# Tuning a minibinder against a thioredoxin domain-containing protein

Our target is a thioredoxin domain-containing protein from Eubacteriales: MERLIGKQAPYFSMEALSADGEHFVRVALPDYAGKWLVLFFYPMDFTFVCPTELTAFSEHRETFRAAGAELLSVSTDSVYTHQAWQRNGLGGLGYPMAADQTLRVCADYGVLLEEEGVALRGLFLIDPEQKVRYSVIHDNNIGRNPEEVLRVLAALKTGGLCAAGWKAGEENLRPDISEREAPVLAGTAPVRIYTMPGCSYCRSVKEFLRQGGISYEEINLAEDKAGQAFMESRGYTGLPVTVIGAEEIVGYNMPRIKAALGLSGANEVK

We start from this 80-residue minibinder: HKKKEEELEEEIEQLRLVKKSILSSLKRMKPEARLNVIKMYLGGRLPLIYKSFKNAESEKIKKVIEDLKKKLEEMEKELQ

A model of the two together, with the target as the first chain:
Amino acid sequence: MERLIGKQAPYFSMEALSADGEHFVRVALPDYAGKWLVLFFYPMDFTFVCPTELTAFSEHRETFRAAGAELLSVSTDSVYTHQAWQRNGLGGLGYPMAADQTLRVCADYGVLLEEEGVALRGLFLIDPEQKVRYSVIHDNNIGRNPEEVLRVLAALKTGGLCAAGWKAGEENLRPDISEREAPVLAGTAPVRIYTMPGCSYCRSVKEFLRQGGISYEEINLAEDKAGQAFMESRGYTGLPVTVIGAEEIVGYNMPRIKAALGLSGANEVK
Amino acid sequence: HKKKEEELEEEIEQLRLVKKSILSSLKRMKPEARLNVIKMYLGGRLPLIYKSFKNAESEKIKKVIEDLKKKLEEMEKELQ
């Protein structure tokens, strides 16, 4: 299967049971332009695990909507089966149920169990520019957790990009740092940056430092044995690692880097 | 508060549409997938569907399900 993360979401156009459960409509990827989309697949209607997920997402639908996200569920059942299910046991959901009867959308998203003609429990977050930003696929025995999807959505929206090794903080990844009164200029604290070839976040931090006129020592881990030992001794697995005085900042964490340099507010980077 | 007769006719029509869509969908599947889906319906899914209807004990509802079951059994034999 091709990787979807970072790419344009595969196009879809499907018949669906409308959010109110009373009409058959057509839903297509372009309908969601400018919004976040939680697109999630489930194996089939009239089963045991699937209704627990569908109703759990329904119970959170207003939270998703407040976060600027729409919900869309997909199975290989027809819209007639979707409607019969809502009328006979499932109840109303408040978001559409799409019918992928040709199996094409499930296949394009890499969640088709071809021999079984059903979808895996795949879920995708698609951003307002229609790129896939998150995906998870569960074993069909294990229902998904809407609260985890909301956590990831919040992380994506706060502008805190998660480099490899990112550790989840609060919905606000970086608290406001009260401005230090200290007149210490950024160039008085030694700065080291541990990097590797081909690391784009490393390049971004170096460019920020360069544009700010901040001297730094670069330690290329592909060649520097002492740098490798430092990383191992700290257990750091993310890059870059930016050391500013006593602060050791893992990953692309510009708020912490700026704070450690004594840079915050309007007089940063000029 | 619908009349019981109207409710029953709505359920019969819902179920007929479900039946038609199931059979149509199966024809589009590869034989291995088709057989596995048929086995899921015969193995317990059909009762989950029809017993969810308010008028599941109606002979008309039972007849729609029995017709679907028979068609699925015939398709299963042809695929095995």

The site is mostly loops. The target offers a hydrophobic patch at M44, F46 and F48, acids at D45, D77 and E114 to E116, and a helical stretch carrying Y80 and A84, followed by N88. Every structure and binding effect here is computed, not measured.

Each candidate mutates the current lead, initially our starting design, and is compared with it. Mutations are always on the binder.

## 1. E32I

We begin on helix 2, where E32 sits near a like charge, target E115. When E32I is modeled, the complex is greatly destabilized. No reliable pose emerges, so contacts cannot tell us why.

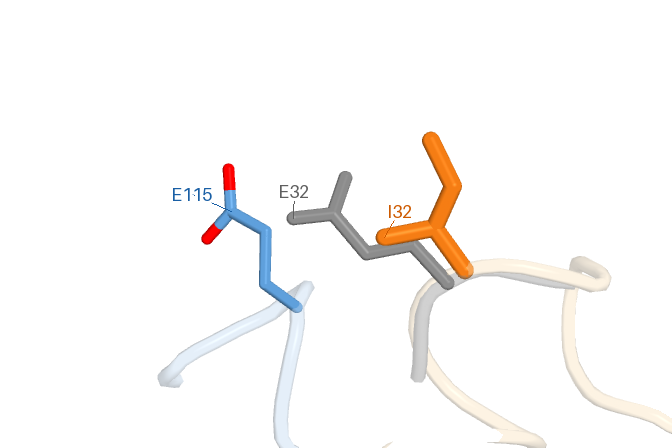
E32I is overlaid on the earlier pose near target E115, with the old side chain gray, the new one orange and target residues blue. Throughout, dashed lines are the polar contacts of just the one model drawn; the discussion ignores those that don't recur across predictions.

## 2. N55P

N55 lies in a loop, without steady target contact. After N55P, the binder is predicted to bind far more loosely. Its placement becomes uncertain; perhaps proline restricts a backbone shape the loop needs.

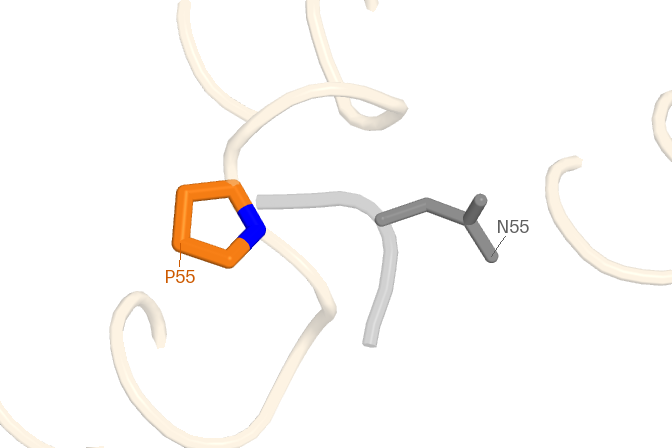
N55P is overlaid on the earlier pose, with no target residue close enough to draw.

## 3. L17F and N36E

L17, on helix 1, rests against target Y80, while N36, on helix 2, hydrogen-bonds to the target's E115 backbone. Under L17F and N36E, predicted binding is much worse, with no dependable pose. Glutamate may be repelled by the acidic loop, or phenylalanine may be too bulky; we cannot separate them.

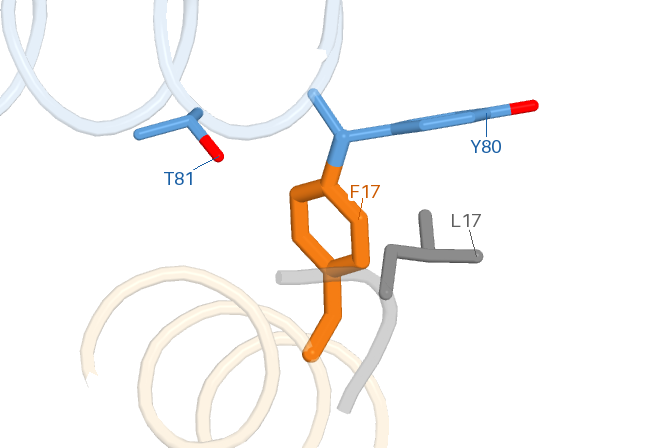
L17F appears beside target Y80 and T81.

## 4. R28E, L48I and A56E

R28, on helix 1, grazes target Q101; L48, on helix 3, leans on target F48; and loop residue A56 has no steady partner. The R28E, L48I, A56E variant is predicted to be a far weaker binder than the current lead. It finds no convincing pose, possibly because added negative charge suits this acidic site poorly.

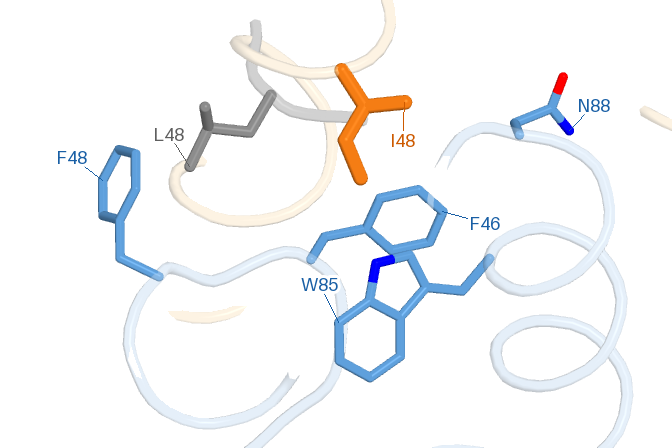
L48I is overlaid on the earlier pose among target F46, F48, W85 and N88.

## 5. E11Q and V37Q

E11, on helix 1, brushes target N88, and V37, on helix 2, just reaches target E116 and G117. For E11Q with V37Q, the predicted outcome is a large gain of affinity. This becomes the current lead.

Q11 hydrogen-bonds to target N88, Q37 does so to the backbone of target E116 and G117, and binder M40 gains packing against E116. Neutral amides plausibly suit these exposed polar groups, though neither mutation can claim the credit alone.

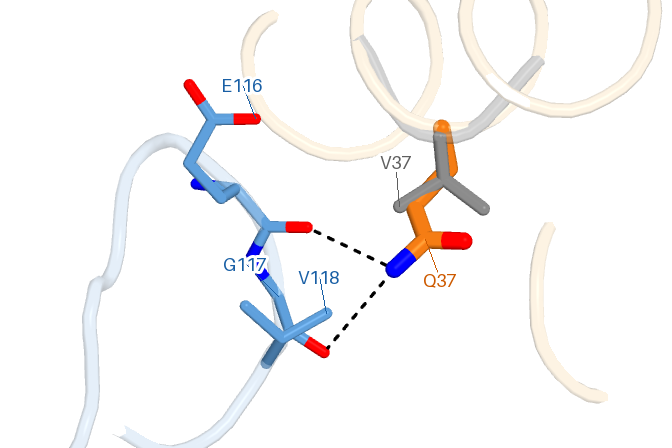
V37Q appears beside target E116, G117 and V118.

## 6. V18L and F53H

V18, on helix 1, skims target Y80, T81 and A84, while loop residue F53 lies against target N88. Should we make V18L and F53H, recognition is expected to deteriorate sharply.

L18 packs against target T81, but H53 scarcely reaches N88. Despite some new packing elsewhere, binder Q11 and Q14 lose their hydrogen bonds to N88, and L48 leaves target F48. The interface seems to shift at the expense of useful contacts.

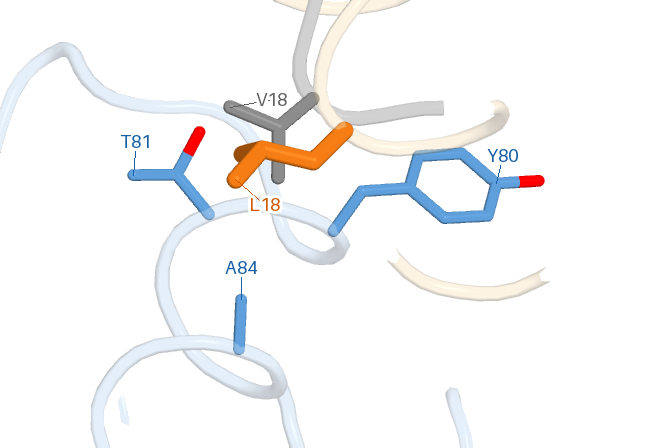
V18L appears beside target Y80, T81 and A84.

## 7. R45N and F53S

R45, on helix 3, packs against target M44, hydrogen-bonds to the target's D45 backbone and forms a salt bridge with its D77. F53 still meets target N88. When R45N and F53S are modeled, the complex is strongly destabilized, leaving no trustworthy pose. Both replacements are shorter, and asparagine is uncharged, so they probably cannot sustain those interactions.

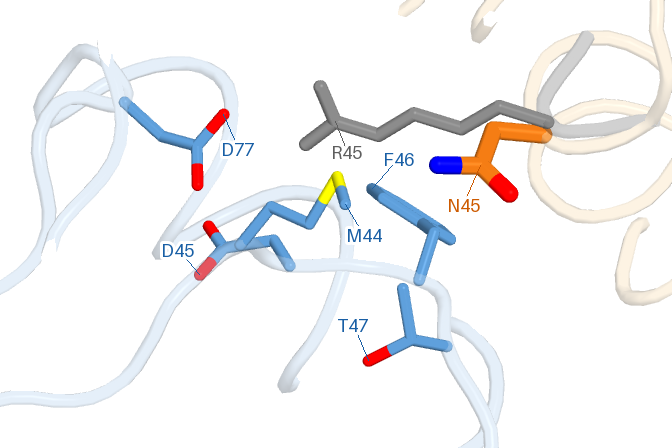
R45N is overlaid on the earlier pose near target M44, D45, F46, T47 and D77.

## 8. Q14M

Back on helix 1, Q14 hydrogen-bonds to target N88. After Q14M, the binder is predicted to bind tighter, and we carry the mutation forward.

M14 lies against target A84 and R87. Binder K54 gains a backbone hydrogen bond to target N88, while S52 stops packing there. Flexible, nonpolar methionine probably suits alanine's methyl group and arginine's hydrocarbon stem.

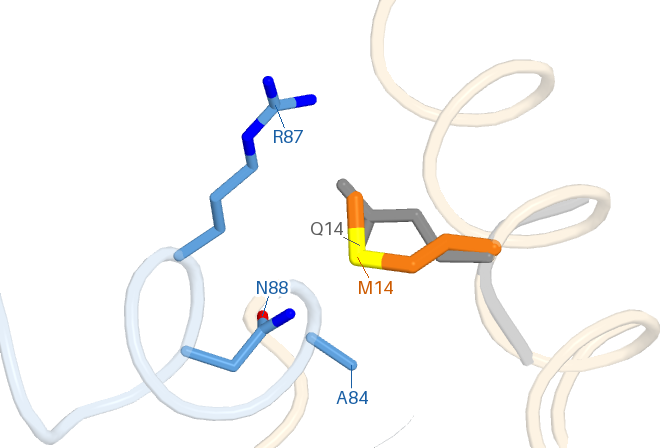
Q14M appears beside target A84, R87 and N88.

## 9. F53W

Now F53, resting on target N88, changes alone. Under F53W, predicted binding is essentially unaffected, so the current lead stays. Tryptophan spans target F46, A84 and N88. A larger aromatic ring apparently fits, but extra contact need not bring a benefit.

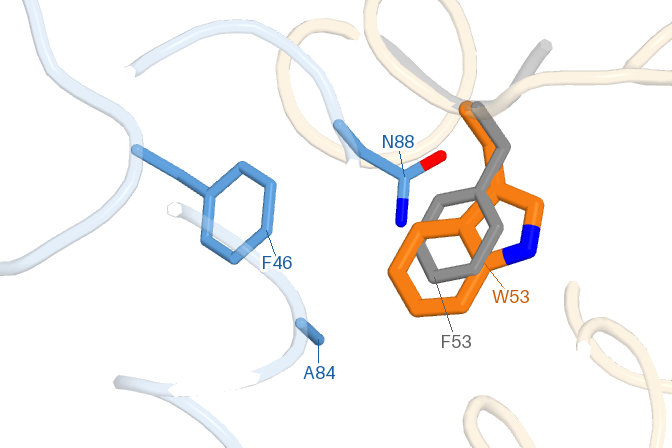
F53W appears beside target F46, A84 and N88.

## 10. S52L and K54Y

S52, on helix 3, touches target F46, and loop residue K54 has that backbone bond to target N88. The S52L, K54Y variant is predicted to be a weaker binder than the current lead. L52 packs against both those target residues, but Y54 has no steady contact. Perhaps added packing cannot repay the lost hydrogen bond.

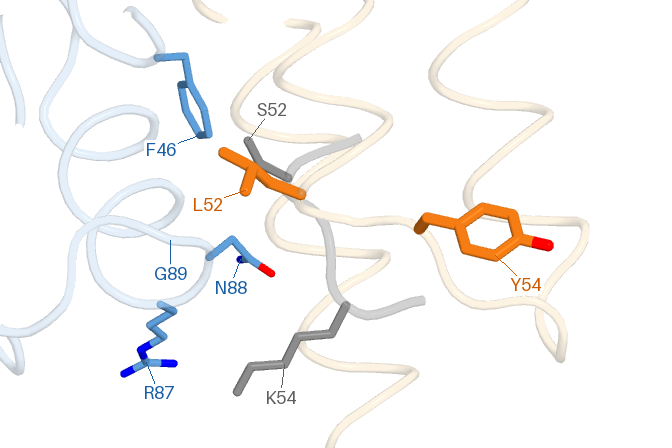
S52L and K54Y appear with target F46, R87, N88 and G89.

## 11. V18A and F53M

In the current lead, V18 sits against target Y80, and F53 against target N88. For V18A with F53M, the prediction is a large loss of affinity. Without a reliable pose, we can only suspect that trimming valine, removing the aromatic ring, or both, takes away needed support.

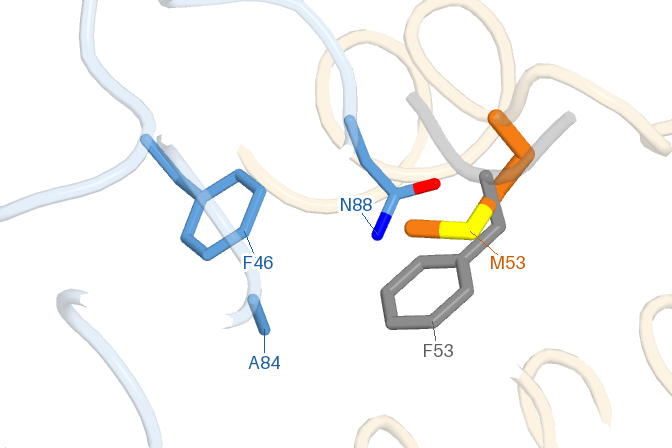
F53M appears beside target F46, A84 and N88.

## 12. M14H and K54R

M14 covers target A84 and R87, while K54 bonds to target N88. Should we make M14H and K54R, recognition is expected to deteriorate greatly.

H14 hydrogen-bonds to the target backbone at Y80 and A84 and packs against its Q83 and A84, yet R54 only grazes N88. The new polar contacts may not compensate for those lost at target R87 and N88.

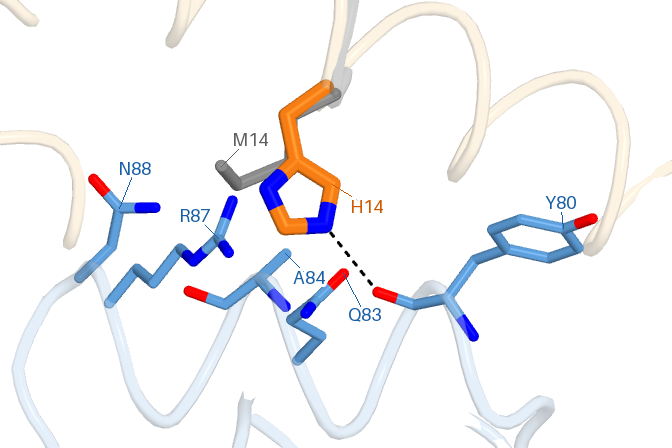
M14H appears among target Y80, Q83, A84, R87 and N88.

## 13. R45I and K54H

Recall that R45 engages target M44, D45 and D77, and K54 bonds to target N88. When R45I and K54H are modeled, the complex is severely destabilized.

I45 packs against target M44 and T47, without arginine's salt bridge or hydrogen bond, and H54 hardly meets N88. Binder Y41 and S52 gain contacts, but the polar losses probably outweigh them.

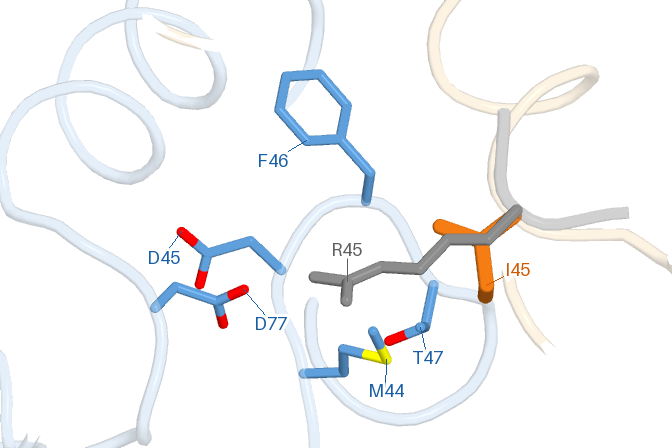
R45I appears among target M44, D45, F46, T47 and D77.

## 14. S21H and L48H

S21, on helix 1, hydrogen-bonds to target S78, and L48 contacts target F48. After S21H and L48H, the binder is predicted to bind about as before, and the current lead stands. H21 lies against target S78 and Y80, and H48 against target F46 and F48. Ring packing may offset the missing hydrogen bond.

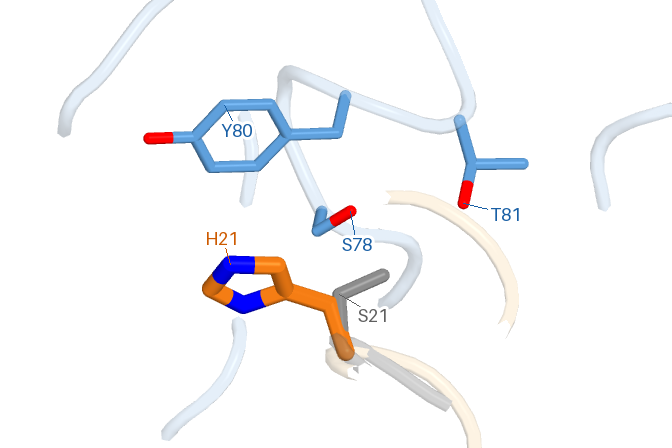
S21H appears beside target S78, Y80 and T81.

## 15. E32I, L48I and Y50L

E32 now presses against the like-charged target E115, L48 meets target F48, and Y50, on helix 3, has no steady target contact. Under E32I, L48I and Y50L, predicted binding is better, and all three are kept.

I32 packs against target E115 without charge repulsion, I48 reaches target F46 and F48, and L50 remains without a steady partner. Remember that E32I alone fared far worse in the starting design. Its effect apparently depends on context, whether its companions here or the mutations adopted since.

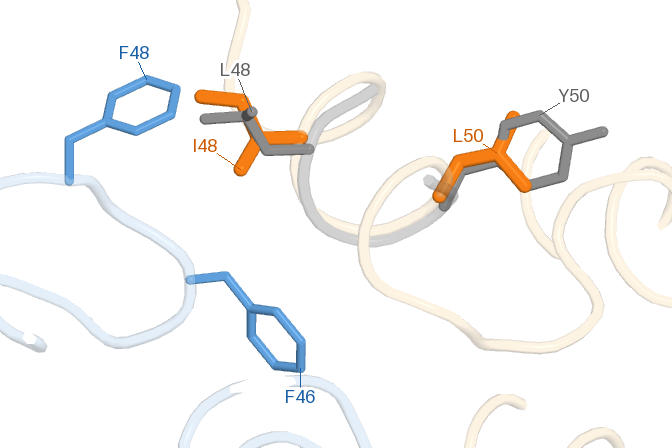
L48I and Y50L appear with target F46 and F48.

## What this target wants

The best design carries E11Q, Q14M, E32I, V37Q, L48I and Y50L. Its interface is modeled with confidence, and its predicted binding is far better than the start's.

Here is its sequence: HKKKEEELEEQIEMLRLVKKSILSSLKRMKPIARLNQIKMYLGGRLPIILKSFKNAESEKIKKVIEDLKKKLEEMEKELQ

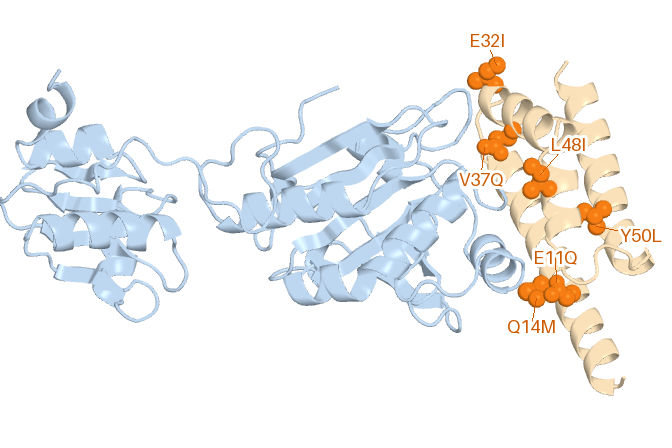
The final complex shows the target in pale blue, the binder in pale orange and the mutated side chains as orange spheres.

So what do the predictions favor? First, neutral hydrogen-bonding groups: binder N36 and Q37 for the backbone of the target's acidic loop, and Q11 and the backbone at position 54 for target N88. Second, arginine at position 45, facing target D45 and D77, although it was only ever replaced alongside another mutation.

Third, they favor fitted nonpolar packing: M14 on target A84 and R87, L17 on target Y80, M40 on target M44, and I48 and I49 on the target's phenylalanine patch. Binder position 53 accepts phenylalanine or tryptophan, and positions 21 and 48 tolerate histidine together.

They disfavor proline at 55, and the combinations that add acids, resize V18, shrink F53 or cost position 54 its hydrogen bond. Above all, they caution against trading hydrogen bonds and salt bridges for packing indiscriminately: where that trade helped, at position 14, target N88 found another partner.